Mutating a nanobody against a Paraburkholderia DUF6881 protein

The target is a DUF6881 domain-containing protein from Paraburkholderia.

Target sequence: MRVSDKPGKADGEQKMDEAFQPIYIDVAWTHDFEAEPIRLVSQLDNQRYEVRKLEFFRDGRVGYADGLKSAMGTQLGELPVPPLIEINSDAQFDARIIESTLFNQLWSKHAFGPEA

Starting nanobody, numbered sequentially along the chain: QVQLQESGGGLVQPGGSLRLSCAASGRTFNILSMSWFRQAPGKEREFVATAQTYSDSTFYADSVQGRFTVSRDNAKNTVYLQMNSLKPEDTAVYYCAILESLRYLDLYRYWGQGTQVTVSS

Co-folded model of the target and the binder:
Amino acid sequence: MRVSDKPGKADGEQKMDEAFQPIYIDVAWTHDFEAEPIRLVSQLDNQRYEVRKLEFFRDGRVGYADGLKSAMGTQLGELPVPPLIEINSDAQFDARIIESTLFNQLWSKHAFGPEA
Amino acid sequence: QVQLQESGGGLVQPGGSLRLSCAASGRTFNILSMSWFRQAPGKEREFVATAQTYSDSTFYADSVQGRFTVSRDNAKNTVYLQMNSLKPEDTAVYYCAILESLRYLDLYRYWGQGTQVTVSS
Repeated sequence: MRVSDKPGKADGEQKMDEAFQPIYIDVAWTHDFEAEPIRLVSQLDNQRYEVRKLEFFRDGRVGYADGLKSAMGTQLGELPVPPLIEINSDAQFDARIIESTLFNQLWSKHAFGPEA
Repeated sequence: QVQLQESGGGLVQPGGSLRLSCAASGRTFNILSMSWFRQAPGKEREFVATAQTYSDSTFYADSVQGRFTVSRDNAKNTVYLQMNSLKPEDTAVYYCAILESLRYLDLYRYWGQGTQVTVSS
């Protein structure tokens, strides 16, 4: 586990961070593992930390997390997400930027549905 | 707590071949993929090839497709990189790395110290 020291002034930095536009990414992961997601869809803050996340599994399960609620063992990462060019340099992955509207549609469908 | 040991690097003529090995030891039960990266002087580290654990799936960077073959021996927790038709552009330090989980998108946490490959006439 990499230990990451948190910034000292969380409240002030959080307010300034919330003034920036979030980034939304969609990462496809090609593999044959049963217990790992095949697609990860994340909302990132301006420091590239995940603030909401969906994980899609081969069998159709969908996990989610937003720091308050979670399902299917999904958890928000504690380290910044690497730049897309770094993710995409590894041929197992195919990452792209998506629009907030697509993210919110997926989130509504899977994270707050009656059977989430 | 995973240790990675690369070997097999050296000096070779253009068109030649080398076989790299990387053995993982220590806490190895969660390895999902074993991968090769390389870094030439003054350049960013770049992906070369991956062998996924307990499957036949392999992945390659475009620049090495058809020339390099990655394989692994799961019983020995060892990944191999067979490098054929080597070019001067392949000169780099080659690193082995393992992927344990994508849960935190921190990708590769454990890396070997690297082995030098030099392709020169």

Every structure and binding outcome here is a prediction, and none has been measured.

Would Q52->H/Y108->Q/Y110->N be worth keeping? Not especially; predicted binding barely changes. In the binder's CDR2, H52 keeps most of the glutamine's contacts but loses a hydrogen bond to the backbone of target T30. In CDR3, Q108 gives up hydrogen bonds to target D90 and Q92 and rests on target L79 instead, while position 110 makes no steady contact either way. The starting design remains the reference, the design each trial builds on and is compared with.

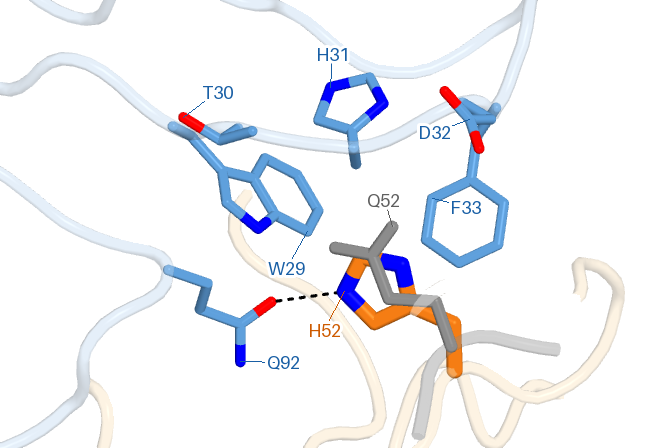
Q52->H near target T30, H31, F33 and Q92, with the old side chain in gray, the new one in orange and target residues in blue. The close-ups each come from a single predicted structure, whose polar contacts are dashed; the discussion ignores those that don't recur across predictions.

Is the Y104->H/L105->N/R109->W variant expected to bind worse? Yes, worse, and it has no reliable predicted pose. In the reference, binder Y104 lies against target G77 and binder L105 against target V81, while binder R109 has no steady partner. Losing nonpolar packing may matter, but the three mutations cannot be separated.

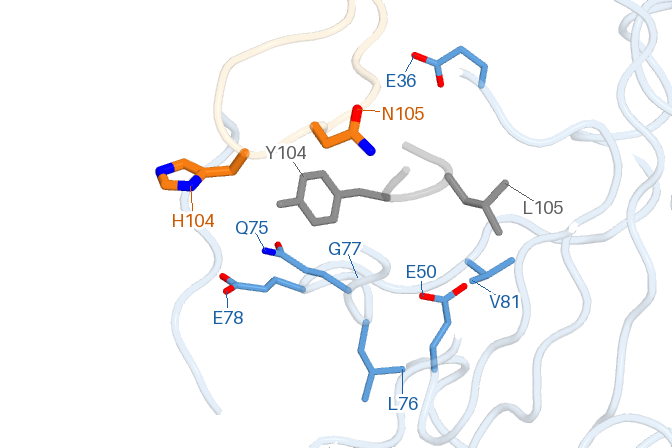
L105->N and Y104->H laid onto the reference pose, near target Q75, G77, E78 and V81.

Does D106->F favor binding or disfavor it? The prediction favors it. The CDR3 aspartate rests on target L79, whereas the phenylalanine reaches target V27, V81, P82 and I87, and binder L105 takes over the L79 contact. An uncharged ring probably suits this hydrophobic patch better than a carboxylate, which is costly to remove from water. This variant becomes the reference.

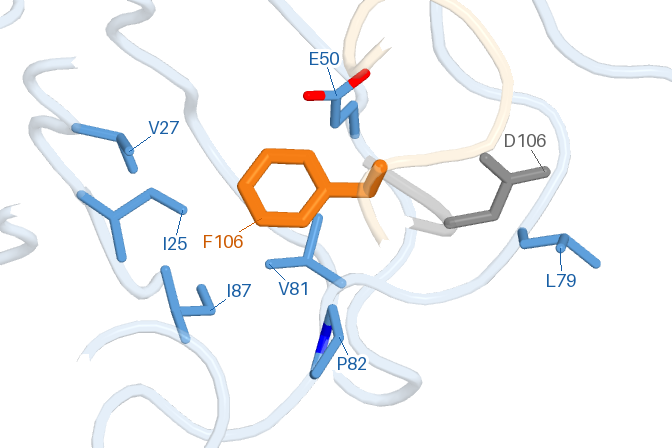
D106->F near target V27, L79, V81, P82 and I87.

Is predicted binding impaired by S33->G/L102->I/Y108->L? Yes, severely, and no dependable pose emerges. In the reference, binder S33 grazes target Q92, binder L102 sits against target W29, L40 and F93, and binder Y108 hydrogen-bonds to target D90 and Q92. Leucine cannot make those bonds, but glutamine also lost them with little overall effect, so their loss alone is an unconvincing explanation.

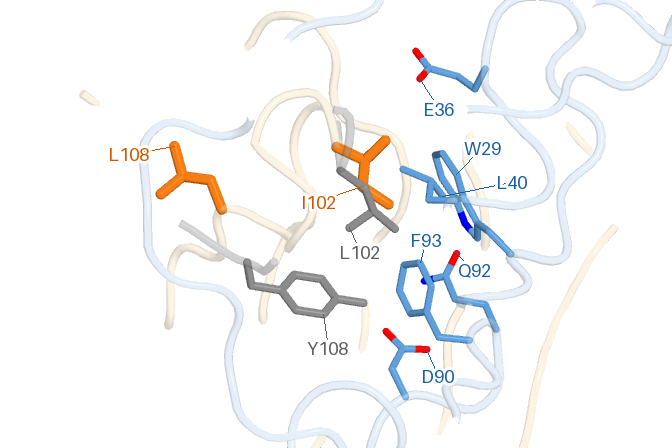
L102->I and Y108->L near target W29, L40, D90, Q92 and F93.

If L107->F were adopted, would it help? Not really; computed binding is about the same. The CDR3 leucine touches target P82 and E86, while the phenylalanine finds no steady partner. Binder L105 also lets go of target L79, and binder F106 of target V81. The contacts do not explain why these losses cost so little. The reference keeps its leucine.

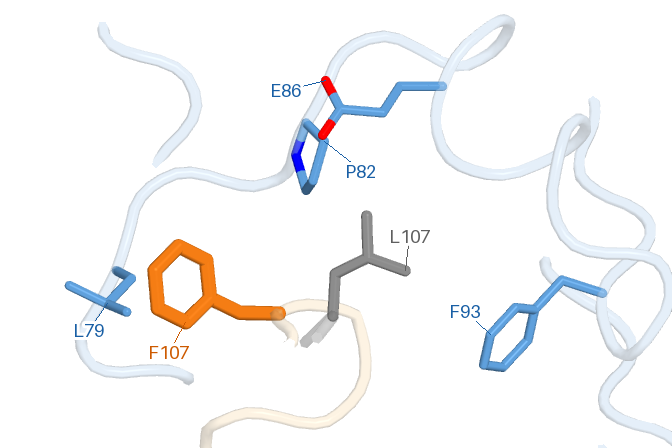
L107->F near target L79, P82, E86 and F93.

Does the prediction have F59->I/Y104->I/F106->L binding worse? Yes, far worse, with no trustworthy pose. Three binder rings disappear together: F59 in CDR2, which covers target T30, A91 and Q92; Y104, whose backbone bonds to that of target E78; and F106, in the hydrophobic patch. The replacements are all nonpolar, which suggests that shape and size matter too.

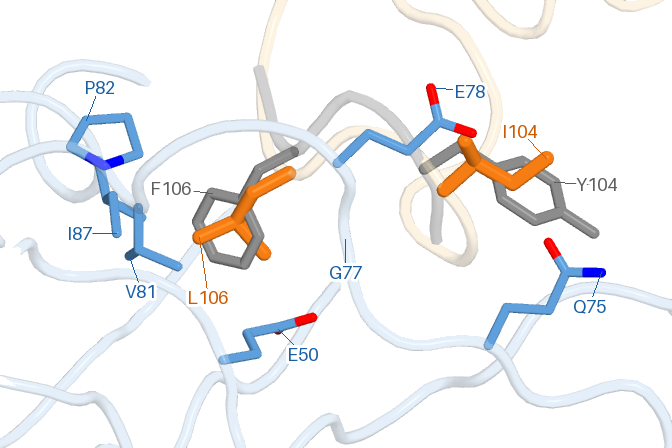
F106->L and Y104->I near target E78, V81, P82 and I87.

Which way does L102->F/Y104->K/L107->R move predicted binding? Strongly in its favor. Binder F102 keeps the leucine's contacts with target W29, L40 and F93 and adds V27. Binder K104 retains the backbone bond to target E78, packs against that acidic residue and hydrogen-bonds to target Q75. Binder R107 leaves target P82 and E86 to lie along L79 and bond to the backbone of P80.

Nearby, binder F106 trades target I87 for E50, G77 and L79. The gain plausibly comes from fuller hydrophobic packing combined with long side chains that donate hydrogen bonds, though no one mutation can claim it. All three enter the reference.

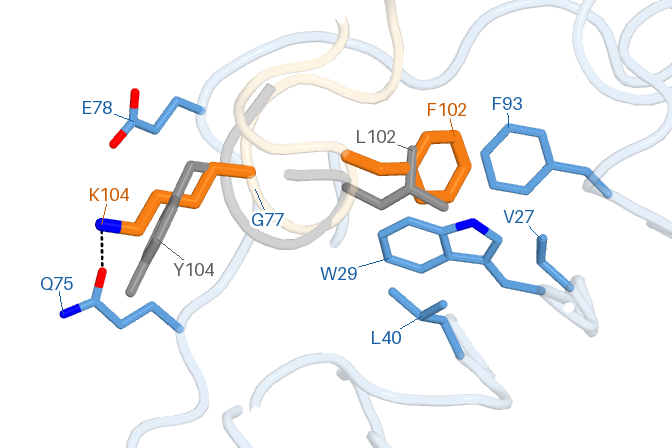
L102->F and Y104->K near target V27, W29, L40, Q75, E78 and F93.

Does L32->Y/T50->L/R103->W impair modelled binding? Yes, heavily, leaving no credible pose. In the reference, binder L32 in CDR1 nestles against target W29, F33 and E36, and binder T50 in CDR2 touches target Q92. Binder R103 forms a salt bridge with target E55, packs against P37 and bonds to the backbone of A35. Tryptophan cannot supply that charge, and the other two larger side chains may crowd their sites.

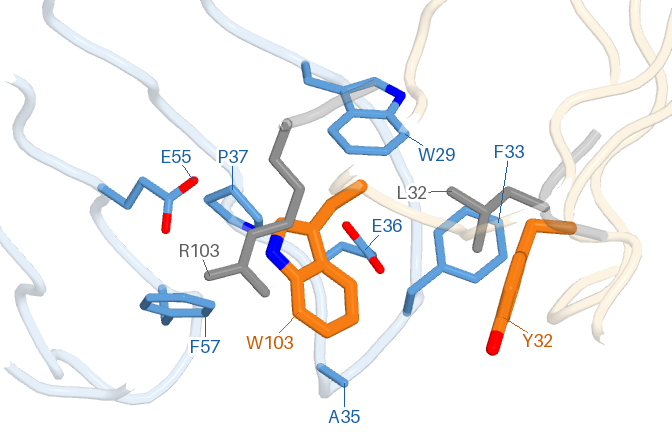
R103->W and L32->Y laid onto the reference pose, near target W29, F33, A35, E36, P37 and E55.

Would R103->K be worth adopting? No, predicted binding declines sharply. Although still positive, the lysine only brushes target G77. Gone are the salt bridge to target E55, the contacts with A35 and P37, and the bond from the binder's backbone to target K53. Binder K104 also loses its hold on target E78. This lone mutation suggests that charge is not enough, and that the site needs arginine's reach and its flat, hydrogen-bonding tip.

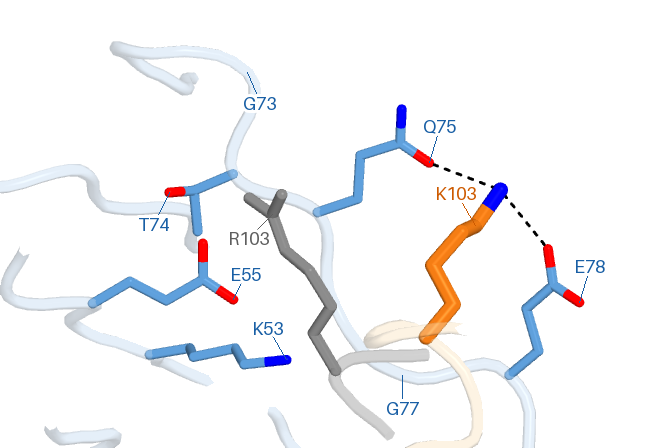
R103->K near target K53, E55, G77 and E78.

Is T53->W/Y54->M/L105->E predicted to bind worse? No, better. In CDR2, M54 packs against target F33, where the tyrosine had no steady contact, while W53 only skims F33, as the threonine did. Binder S55 swaps a hydrogen bond to target D32 for simple packing. In CDR3, E105 keeps the contact with target L79 but brings a like charge close to target E78. The methionine's packing may outweigh that repulsion, although nothing isolates it. The three mutations join the reference.

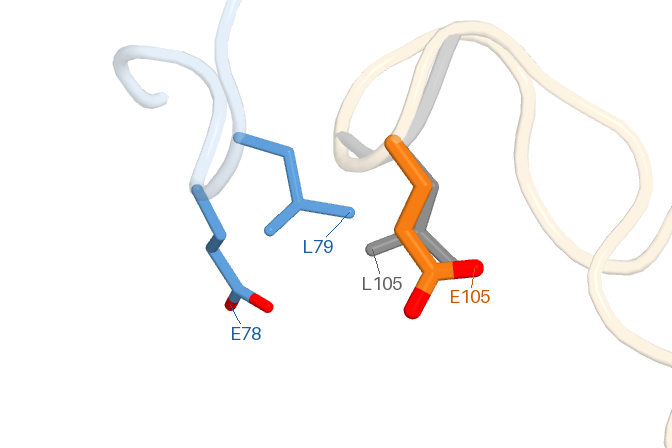
L105->E near target E78 and L79.

Is binding favored or disfavored by S55->V/F59->P/R103->W? Strongly disfavored in the prediction, and the pose shifts. Binder V55 adds a contact with target F33, but binder P59 keeps only A91 of the phenylalanine's target partners. Binder W103 leaves target P37, K53 and E55 for E78, and binder F102 comes off target W29. Losing the arginine is a likely contributor, given the lysine result.

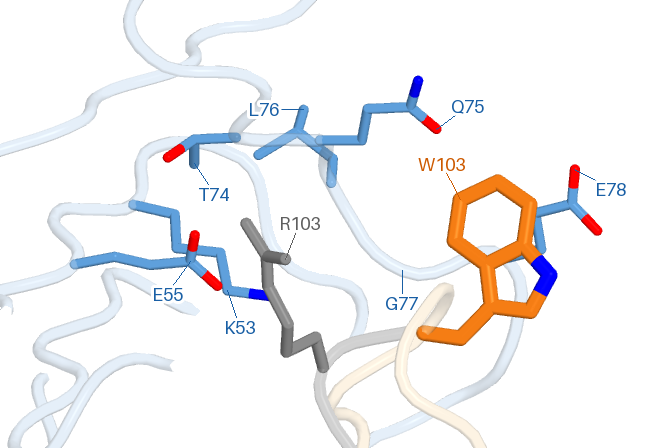
R103->W near target K53, E55 and E78.

Is binding expected to suffer from S33->R/F106->G/Y108->R? Yes, greatly, and no pose can be assigned with confidence. Glycine removes the binder ring that spans target E50, G77 and L79 through P82, probably leaving a gap. The arginines replace binder S33 and Y108, which both hydrogen-bond to target Q92, and may be too long for that corner.

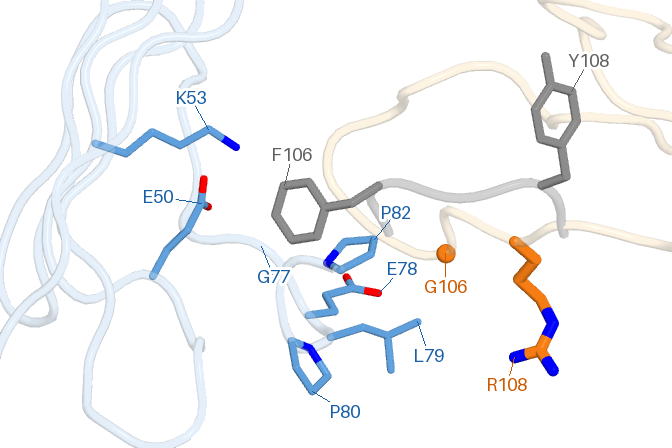
F106->G and Y108->R laid onto the reference pose, with target E50, G77, L79, P80 and P82 shown.

Is T50->P/F59->S/F106->Y worth keeping? No, computed binding falls steeply. Binder P50 still touches target Q92, but the small S59 loses target T30 and Q92. Binder Y106 gains hydrogen bonds to target S42 and E50 while leaving G77, L79 and P80, and binder K104 detaches from target E78. The new bonds evidently do not make up for everything else that changes.

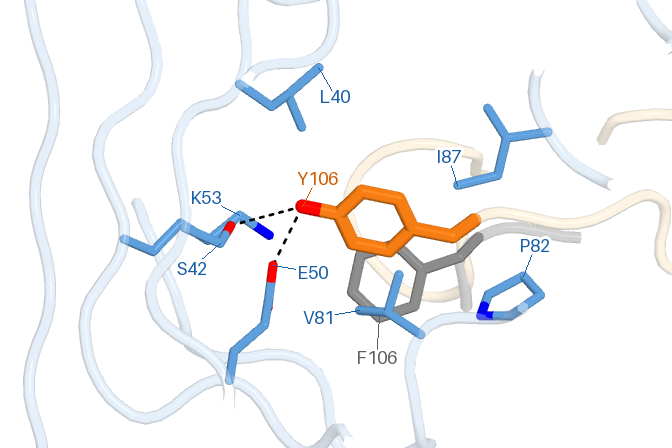
F106->Y near target L40, S42, E50, V81 and P82.

Will the R107->V variant bind worse, according to the prediction? Yes, much worse. Valine only grazes target L79 and P82, and its side chain cannot bond to the backbone of P80. Binder F106 loses target P80 as well. Leucine and phenylalanine were about interchangeable here in an earlier reference, but in the present loop arginine seems to help hold its neighbors in place.

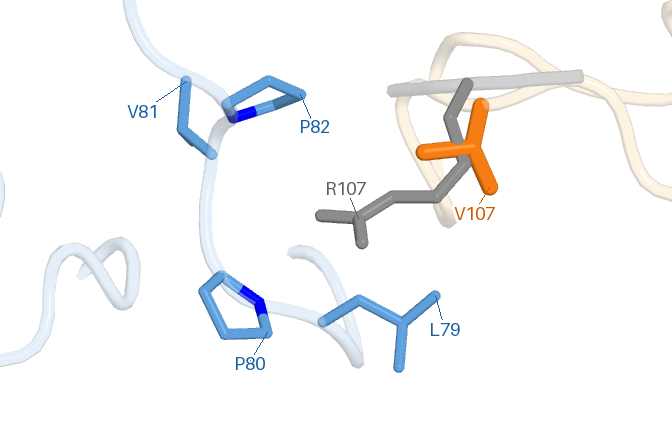
R107->V near target L79, P80, V81 and P82.

Does K104->F/F106->D/R107->L work for modelled binding or against it? Heavily against it, with a shift in pose. Binder F104 moves to target V27, L40 and V81, binder D106 has no steady contact, and binder L107 lands on target F93. Binder R103 loses target P37 and K53. The new ring may be standing in for the one removed, at the price of pulling the loop away from its other partners.

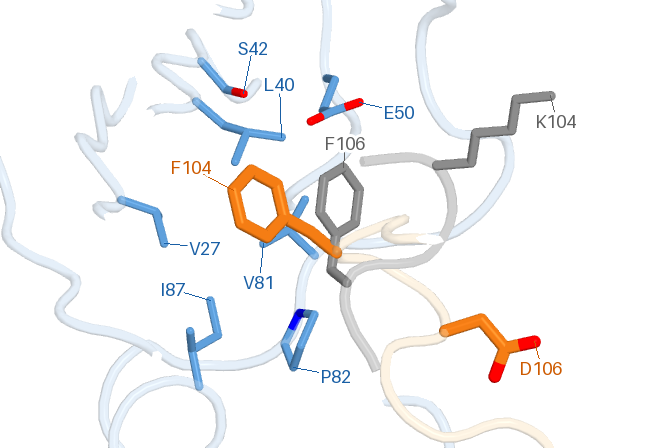
K104->F and F106->D, with the old binder laid onto the new pose, near target V27, L40, V81 and P82.

Is predicted binding harmed by R103->P/F106->Y/R107->K? Yes, badly. Binder P103 makes no steady contact, so the salt bridge to target E55 is gone, and proline has no backbone NH to donate. Binder K107 only skims target P80 and P82, while binder Y106 settles against target V27, V81, P82 and I87. F106 occupied that same patch in an earlier reference, so the two lost arginines are the likelier cause.

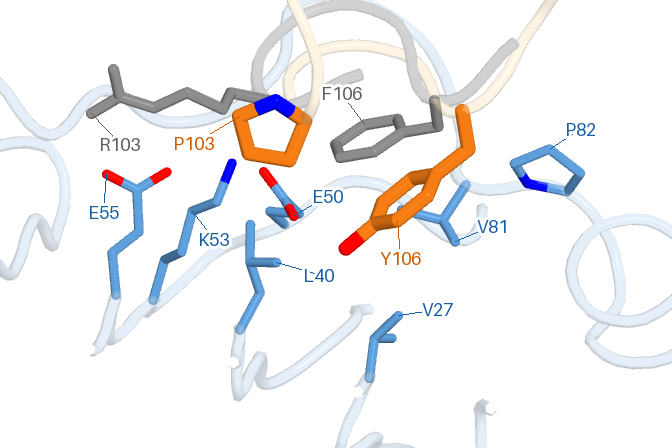
F106->Y and R103->P near target V27, K53, E55, V81 and P82.

The best design carries T53->W/Y54->M/L102->F/Y104->K/L105->E/D106->F/L107->R. It is predicted to bind far better than the starting nanobody, and its interface is modelled with confidence.

Its sequence is: QVQLQESGGGLVQPGGSLRLSCAASGRTFNILSMSWFRQAPGKEREFVATAQWMSDSTFYADSVQGRFTVSRDNAKNTVYLQMNSLKPEDTAVYYCAILESFRKEFRYRYWGQGTQVTVSS

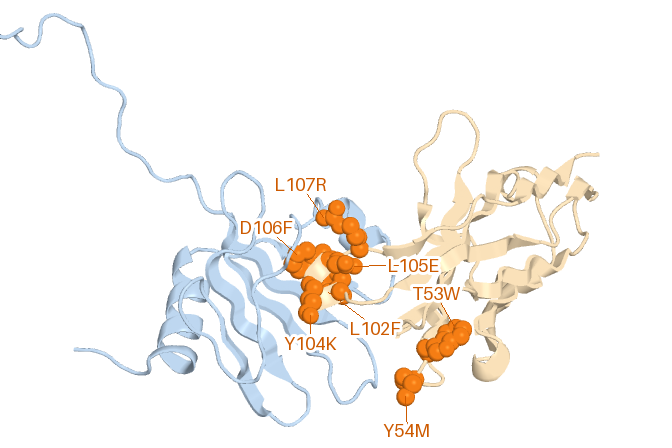
The whole final complex, with the target in pale blue, the binder in pale orange and the side chains that differ from the start as orange spheres.

For this target, the predictions favor a CDR3 that combines aromatic packing with precisely placed basic residues. Single mutations give the firmest support to three binder positions: phenylalanine at 106 against target L79 through P82, arginine at 103 pairing with target E55, and arginine at 107 bonding to the backbone of target P80. Binder F102, against target V27, W29, L40 and F93, and binder K104, beside target E78, belong to the favored loop too, though they arrived as part of a group.

Around that loop, the favored design keeps nonpolar binder side chains at L32 and M54 against target F33, and the ring of F59 over target T30, A91 and Q92. Binder S33, Q52 and Y108 supply hydrogen bonds to target Q92, though the last appears replaceable in at least one setting.

The predictions argue against aspartate at binder 106, valine at 107 and even the conservative lysine at 103. Every variant that removes the ring at binder 59 also fares poorly, although always alongside other mutations. Binder E105 is carried in the best design, but its closeness to target E78 is a reason not to assume that the target wants an acid there.